# Reshaping a nanobody against a fungal ribonuclease H

The starting nanobody sits against a mostly helical face of a leotiomyceta ribonuclease H, touching it with all three CDR loops. All structures and binding outcomes here are computed, not measured.

Target: MVYGINLYADGGCRGNGNGQPGAIGAAAVLFKKRPGRWRSKHSVALPRNPPPTNQCAELTAVILALSKALEEYDKMLTQPRFDVTIHVDSKYAIGCMTEWIHKWRRNGWTNQRGEPVANRDLIMKASALDQRLKQLGSVYYQWIPRDENWRADQLCNENMDRQPIYI

Starting nanobody: EVQLVESGGGLVQAGGSLRLFCAASGFPVFIYSMAWLRQAPGKRREWVALIDVLGTTYYADSVKDRFTISRDNAKNTVSLQMNSLKPEDTAIYFCARVVGGEPRLWGQGTQVTVSS

Computed backbone of the complex, before any changes:
């Protein structure tokens, strides 16, 4: 028996100017268990130190989706084959998880200059979650346009609206 | 090698505090739900606390507001802070890796004894 889950995730930032304190970020995930009804909604604030970037928020959204998928699997009374599709509007996040991750796993997470890849710790966390899910079934990363991901975007904005402001 | 090793147990007076540690090797703790369970002499093993992959925590009613489960991903450990200890908290405490709502990997346990 195969069980499929579709998750929609988004990450975003406000005030992400170069080196400026006060940037904030959030990531969100939603999933449908059945057509026509959103089953679960979850969002998190990104750490403020160091100030978040759009790439950090996008990777955090992937981590949140992978973590949510594992939590849903761990609630099941049986252990079916588990097929996960993660929908995001970030080509950067998809590139990390589907193209570049294979090389990075082999070379110890370094770029061509021998330095740690950008966002190394976030990508390593996503990789560990992805690898556990791939032992249970398949993980697919599906790009979607931003206007098709508006519910995840809305959750990010609602989270950031609730975050304390700097004064 | 996949294993869990508990530590931090001992003898403590009622009303006291103790912190347990669970060191995991062979896997990162953050990709699994992790739990503490306990077994008092002559009793069945019971759930104490759980931290899931999202970081959400759950507690047995008997320890709620007294015990705190936490996770340190950098040290690859799970901790149980136990405050306001009672003699009925006396047990062997086990760290477990949880899949499908069931503990699938255990440590050897650490003894906690609370004297009145």
């Amino acid at each position: 028996m195969v069980y499929g889950i579709n998750l929609y995730a988004d990450g975003g930032c406000r005030g992400n100017g170069n080196g400026q304190p006060g940037a904030i970020g959030a990531a969100a995930v939603l999933f449908k268990k059945r057509p026509g009804r959103w089953r679960s909604k979850h969002s998190v604030a990104l750490p403020r130190n160091p100030p978040p970037t759009n790439q950090c928020a996008e990777l955090t959204a992937v981590i949140l989706a992978l973590s949510k998928a594992l939590e849903e699997y761990d609630k099941m009374l049986t252990q079916p084959r588990f097929d996960v599709t993660i929908h995001v509007d970030s080509k950067y996040a998809i590139g990390c998880m589907t193209e570049w991750i294979h090389k990075w796993r082999r070379n110890g997470w370094t770029n061509q200059r021998g330095e740690p890849v950008a966002n190394r710790d976030l990508i390593m966390k996503a990789s560990a979650l992805d690898q556990r899910l791939k032992q249970l079934g398949s993980v697919y990363y599906q790009w979607i346009p931003r206007d098709e991901n508006w519910r995840a975007d809305q959750l990010c904005n609602e989270n950031m609206d609730r975050q304390p402001i700097y004064i | 090698e996949v294993q869990l090793v508990e530590s931090g147990g001992g003898l403590v007076q009622a009303g006291g505090s103790l912190r347990l540690f669970c060191a995991a090797s062979g896997f990162p703790v953050f990709i699994y739900s992790m739990a503490w369970l306990r077994q008092a002499p002559g009793k069945r093993r019971e759930w104490v606390a759980l931290i899931d992959v999202l970081g959400t925590t759950y507690y047995a009613d008997s320890v709620k507001d007294r015990f705190t489960i936490s996770r340190d991903n950098a040290k690859n450990t799970v901790s149980l802070q136990m405050n306001s200890l009672k003699p009925e908290d006396t047990a062997i405490y086990f760290c477990a890796r949880v899949v499908g709502g069931e503990p699938r990997l255990w440590g050897q346990g650490t003894q906690v004894t609370v004297s009145s």

Numbering is sequential along each chain, following no antibody scheme, and every mutation is in the nanobody. In CDR1, Phe30, Ile31 and Tyr32 cover target Lys125, Ala128, Leu129 and Arg132. In CDR2, Val53 and Leu54 lie along the target helix from Ser67 to Glu71, with Asp52 close to that glutamate's like charge. In CDR3, Gly101 shares a backbone hydrogen bond with target Asp74.

## Design 1

For serine in place of Val53 and asparagine in place of Leu54, the predicted verdict is a greatly impaired binder. The old side chains cover target Ser67, Lys68, Leu70 and Glu71. The variant cannot be placed reliably, perhaps because polar groups are costlier to bury there.

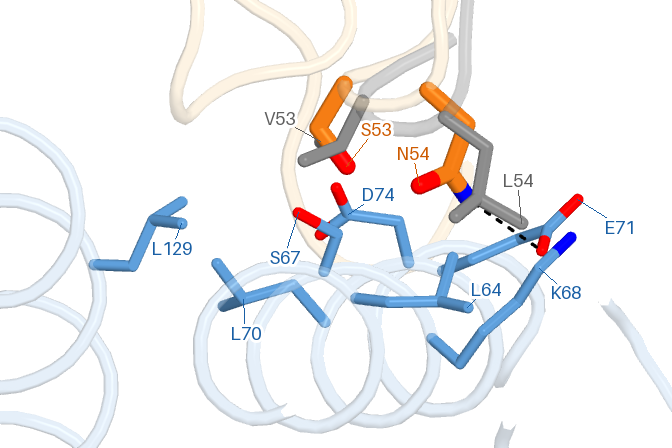
Serine and asparagine (new, orange) in place of Val53 and Leu54 (old, gray), near target Ser67 and Glu71 (blue). Throughout, dashed lines are the polar contacts of just the one model drawn; some don't hold up in repeat predictions, and the text doesn't count them.

## Design 2

The binder takes leucine in place of Val53 and arginine in place of Glu102, and its predicted grip tightens. The longer Leu53 keeps target Ser67 and Leu70 and reaches Glu71, while neighboring Leu54 gains target His42. Arg102 has no stable partner, though its share cannot be separated. Both mutations enter the working design.

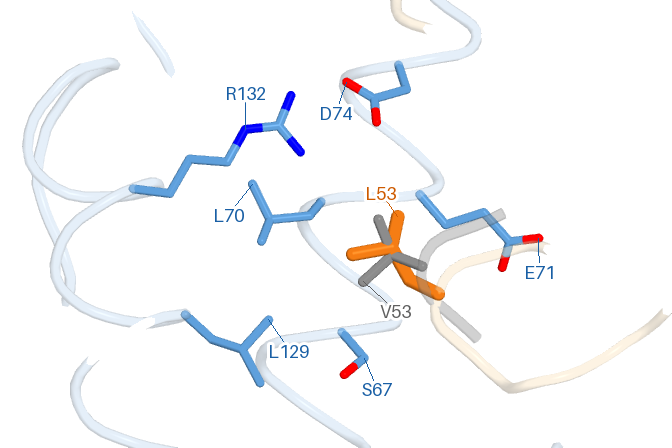
Leucine in place of Val53, near target Ser67, Leu70 and Glu71.

## Design 3

Asparagine in place of Leu53, tryptophan in place of Val99: predicted binding deteriorates sharply, leaving no trustworthy arrangement. Asparagine may spoil the nonpolar contact with target Leu70, and tryptophan may crowd a spot where valine only grazes target Asp74 and Arg132.

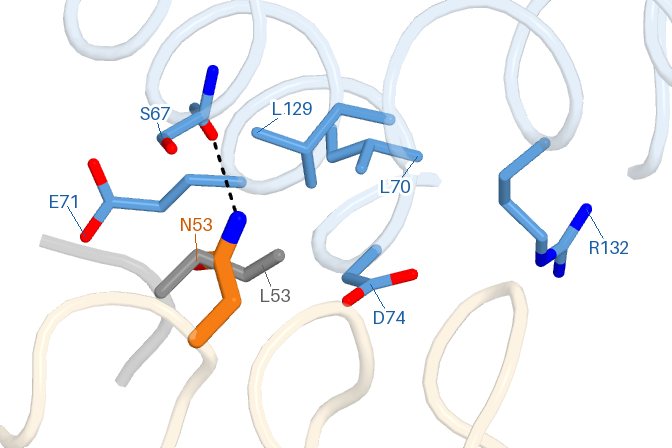
Asparagine in place of Leu53, near target Leu70 and Glu71.

## Design 4

With leucine in place of Phe30 and asparagine in place of Gly100, the binder is predicted to fall far short of the working design. Its placement is uncertain. Losing the ring against target Lys125, Ala128 and Leu129 could matter, as could altering a glycine whose backbone bonds to target Asp74.

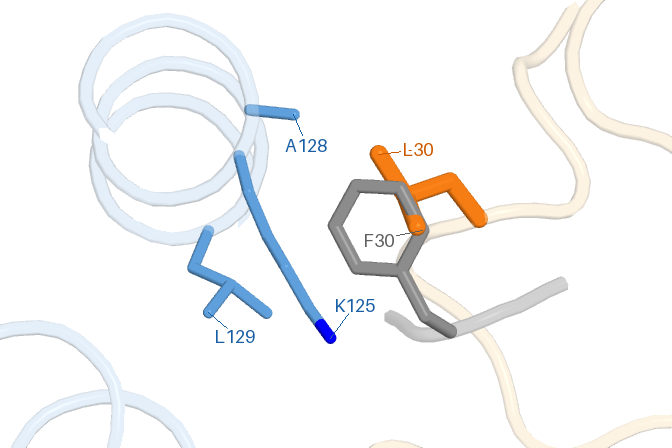
Leucine in place of Phe30, near target Lys125, Ala128 and Leu129.

## Design 5

The modelled interface with tryptophan in place of Pro28, isoleucine in place of Phe30 and arginine in place of Tyr58 is far worse. No dependable complex emerges. Pro28 only brushes target Ala128 and Tyr58 has no lasting contact, so suspicion falls on the lost Phe30 ring.

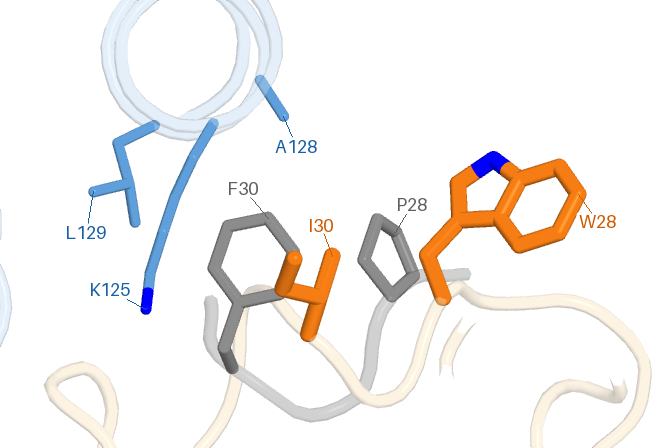
Tryptophan and isoleucine in place of Pro28 and Phe30, near target Ala128.

## Design 6

Putting leucine in place of Phe30, alanine in place of Tyr32 and phenylalanine in place of Leu54 strongly disfavors predicted binding. CDR1 loses aromatic cover over target Leu129 and Arg132, while CDR2 gains bulk near target His42. Without a reliable structure, the cause stays open.

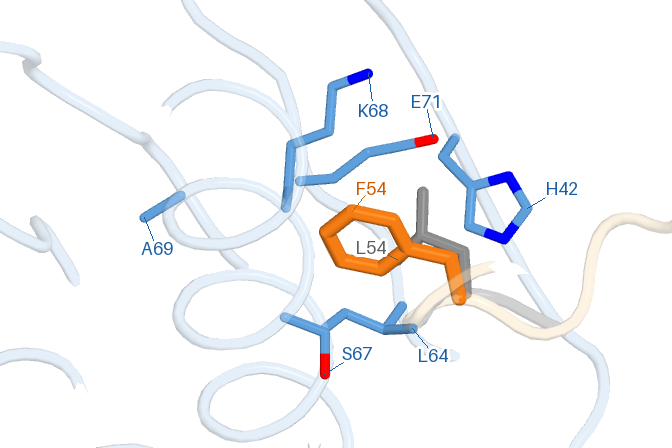
Phenylalanine in place of Leu54, overlaid on the earlier pose near target His42 and Lys68.

## Design 7

For leucine in place of Tyr32 and serine in place of Asp52, the computed verdict is a much poorer binder, with no settled position. Serine should ease repulsion from target Glu71, so losing tyrosine against target Arg132 may outweigh that relief.

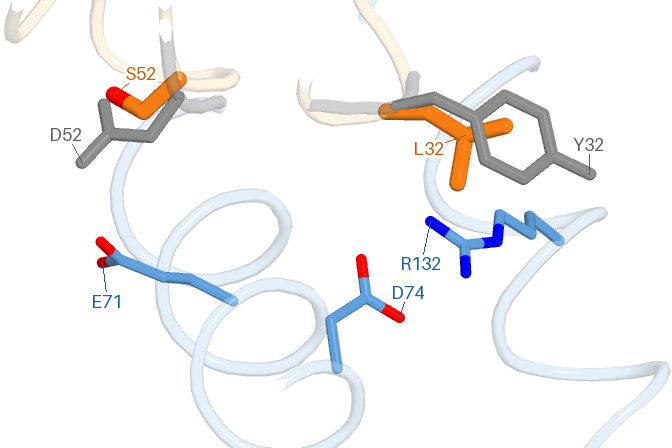
Leucine and serine in place of Tyr32 and Asp52, overlaid on the earlier pose near target Arg132 and Glu71.

## Design 8

The binder takes arginine in place of Asp52, isoleucine in place of Leu54 and asparagine in place of Gly100, and its predicted grip tightens greatly. Arg52 meets target Glu71 with a complementary charge, although it also approaches the target's positive Lys75. Leu53 and Ile54 gain backbone hydrogen bonds to that glutamate.

Asn100 keeps glycine's backbone bond to target Asp74 and adds hydrogen bonds to target Gln79 and the backbones of Tyr73, Met76 and Thr78. An amide, both donor and acceptor, suits backbone exposed where a helix ends. The credit cannot be divided, and all three mutations carry forward.

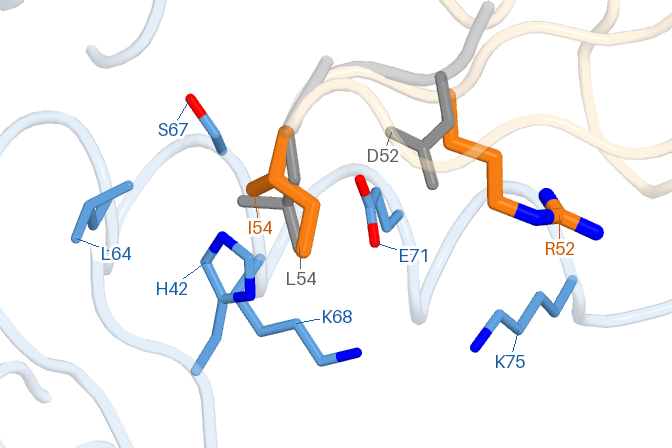
Arginine and isoleucine in place of Asp52 and Leu54, near target Glu71 and Lys75.

## Design 9

Tryptophan in place of Asn100, tyrosine in place of Arg104: predicted binding deteriorates. Trp100 lies against target Tyr73 and Gln79 and hydrogen-bonds to Tyr73, but probably cannot repay the lost bonds to target Met76 and Thr78. Tyr104 gives up only a glancing contact with target Gln79.

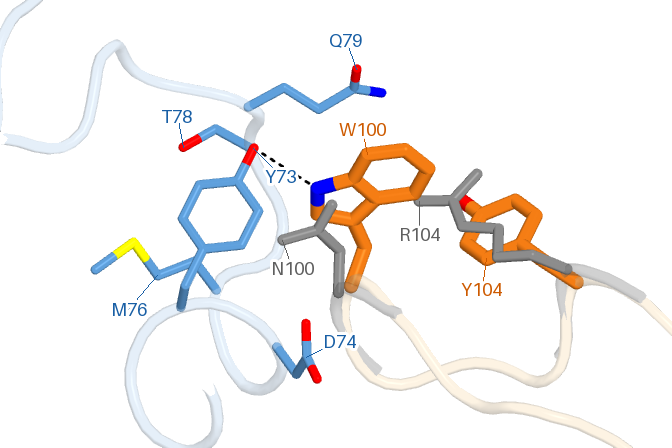
Tryptophan and tyrosine in place of Asn100 and Arg104, near target Tyr73 and Gln79.

## Design 10

With tryptophan in place of Phe30 and isoleucine in place of Leu53, the binder is expected to underperform the working design badly. Both touch the same target residues as before, but position 53 loses its backbone bond to target Glu71. The larger ring may also fit less well, though the contacts don't show it.

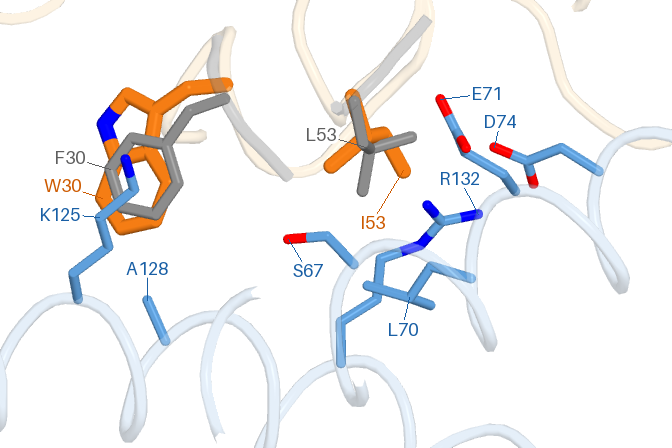
Tryptophan and isoleucine in place of Phe30 and Leu53, near target Ala128 and Glu71.

## Design 11

The modelled interface with tyrosine in place of Arg52 and leucine in place of Ile54 is better. Tyr52 still touches target Glu71 and Lys75, presumably without repelling the lysine. Leu54 regains target Lys68, and binder Ser33 now hydrogen-bonds to target Asp74. Leu53's bond to target Glu71 and Asn100's packing against target Met76 lapse. Both mutations join the working design.

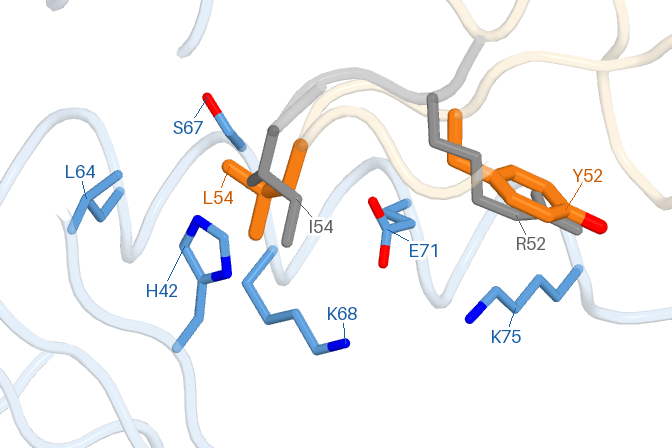
Tyrosine and leucine in place of Arg52 and Ile54, near target Lys68, Glu71 and Lys75.

## Design 12

Putting phenylalanine in place of Leu54 and leucine in place of Gly55 strongly disfavors predicted binding. The contacts don't explain it: Phe54 keeps its partners and adds target Val29 and Leu64, while Leu55 loses only a marginal touch on target Glu71. Perhaps the loop needs glycine's flexibility.

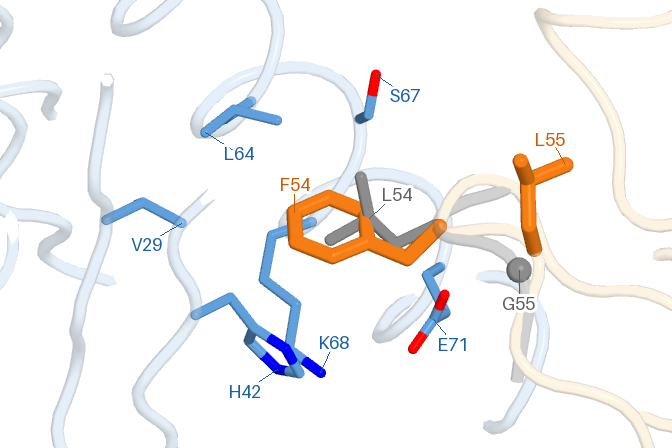
Phenylalanine and leucine in place of Leu54 and Gly55, near target Val29, His42 and Leu64.

## Design 13

For threonine in place of Tyr32 and lysine in place of Tyr52, the predicted verdict is a severely impaired binder that cannot be positioned with confidence. Threonine may be too short for target Arg132, and lysine would return positive charge beside target Lys75.

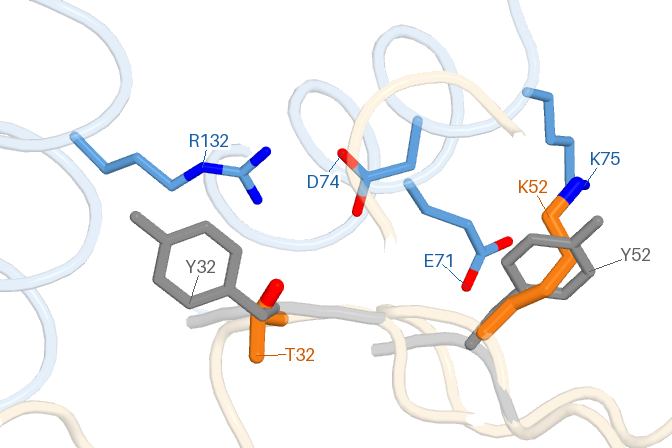
Threonine and lysine in place of Tyr32 and Tyr52, overlaid on the earlier pose near target Arg132 and Lys75.

## Design 14

The binder takes glutamine in place of Val99 and phenylalanine in place of Asn100, and its predicted grip loosens greatly. Gln99 gives up valine's contact with target Tyr73. Phe100 still touches target Tyr73 and Gln79 but keeps none of asparagine's hydrogen bonds, probably a costly loss.

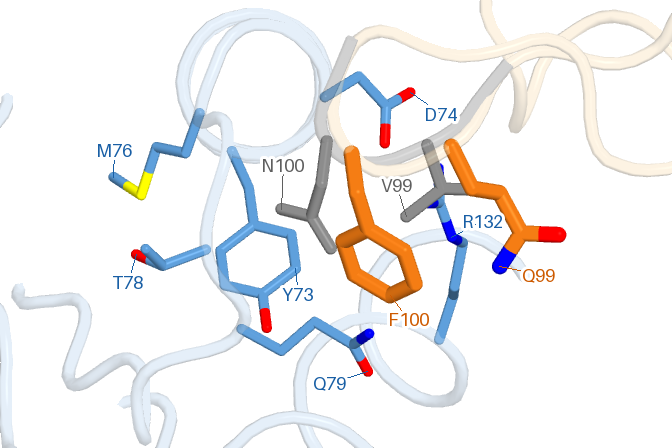
Glutamine and phenylalanine in place of Val99 and Asn100, near target Tyr73 and Gln79.

## Design 15

Leucine in place of Val99, arginine in place of Asn100: predicted binding falls steeply. Leu99 retains target Tyr73, but Arg100 loses the bonds to the target backbone at Tyr73, Met76 and Thr78, and binder Ser33 partly releases target Asp74. Polarity alone seems insufficient without asparagine's geometry.

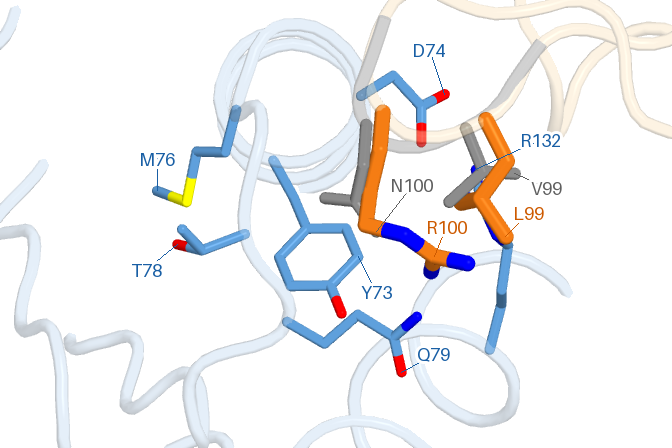
Leucine and arginine in place of Val99 and Asn100, near target Tyr73 and Asp74.

## Design 16

With aspartate in place of Ser33 and valine in place of Leu53, the binder is predicted to trail far behind the working design, and its orientation is unresolved. Aspartate would put negative charge beside target Asp74, where serine hydrogen-bonds, and valine shortens the reach toward target Glu71.

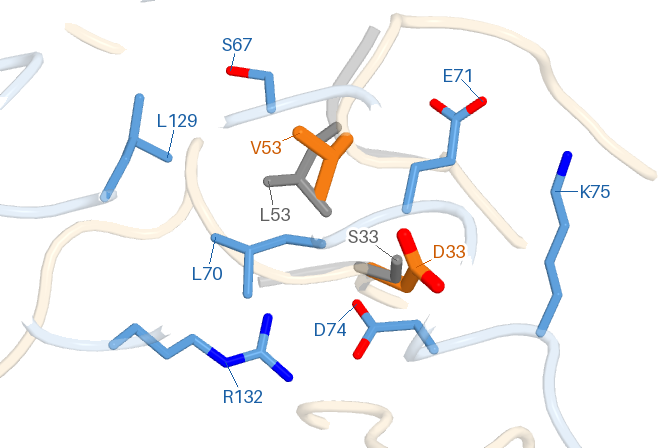
Aspartate and valine in place of Ser33 and Leu53, overlaid on the earlier pose near target Asp74 and Glu71.

## Design 17

The modelled interface with methionine in place of Tyr32 and isoleucine in place of Leu53 roughly equals that of the working design, which stays unchanged. Met32 keeps target Arg132, and Ile53 keeps target Ser67, Leu70 and Glu71. This hints that tryptophan is the trouble in design 10, although the backgrounds differ.

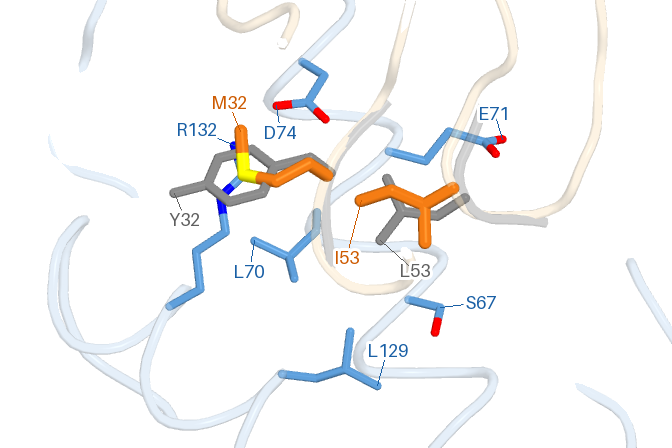
Methionine and isoleucine in place of Tyr32 and Leu53, near target Arg132 and Leu70.

## Design 18

Putting phenylalanine in place of Tyr32 and asparagine in place of Arg104 is about neutral for predicted binding. Phe32 still rests against target Arg132, suggesting the hydroxyl is dispensable, as is Arg104's faint contact with target Gln79. Neither mutation is kept.

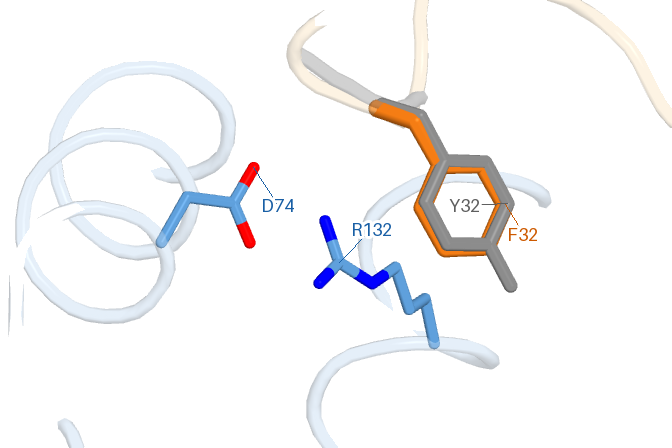
Phenylalanine in place of Tyr32, near target Asp74 and Arg132.

## What this target wants

The best overall is design 11, with a confidently modelled interface and far better predicted binding than the start. It differs from the start by Tyr52, Leu53, Asn100 and Arg102.

Final nanobody: EVQLVESGGGLVQAGGSLRLFCAASGFPVFIYSMAWLRQAPGKRREWVALIYLLGTTYYADSVKDRFTISRDNAKNTVSLQMNSLKPEDTAIYFCARVVNGRPRLWGQGTQVTVSS

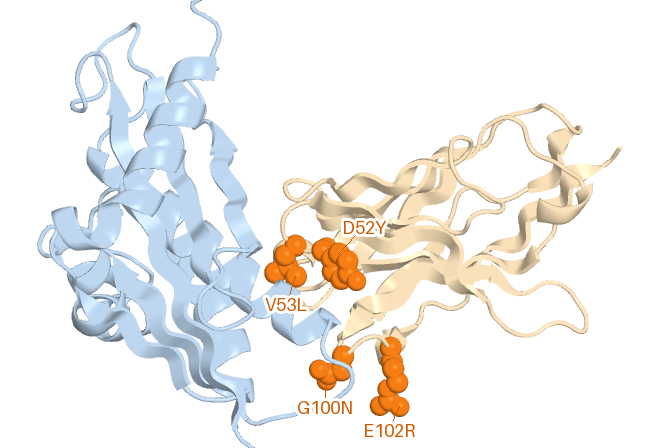
The final complex, with the target pale blue, the nanobody pale orange and side chains that differ from the start as orange spheres.

In CDR1, the predictions favor Phe30 and Ile31 over target Ala128 and Leu129, an aromatic residue or methionine at 32 against target Arg132, and small, neutral Ser33 beside target Asp74. In CDR2, they favor uncharged Tyr52 between target Glu71 and Lys75, with leucine or isoleucine at 53 and 54 along the helix. In CDR3, they favor Val99 against target Tyr73, Asn100's compact amide at the helix end, and backbone bonds from positions 100 and 101 to target Asp74.

They argue against replacing Phe30 or Gly55, short side chains at 32, acids at 33 or 52, polar residues at 53 or 54, and bulk at 100. Because every design combines mutations, each of these preferences remains an inference.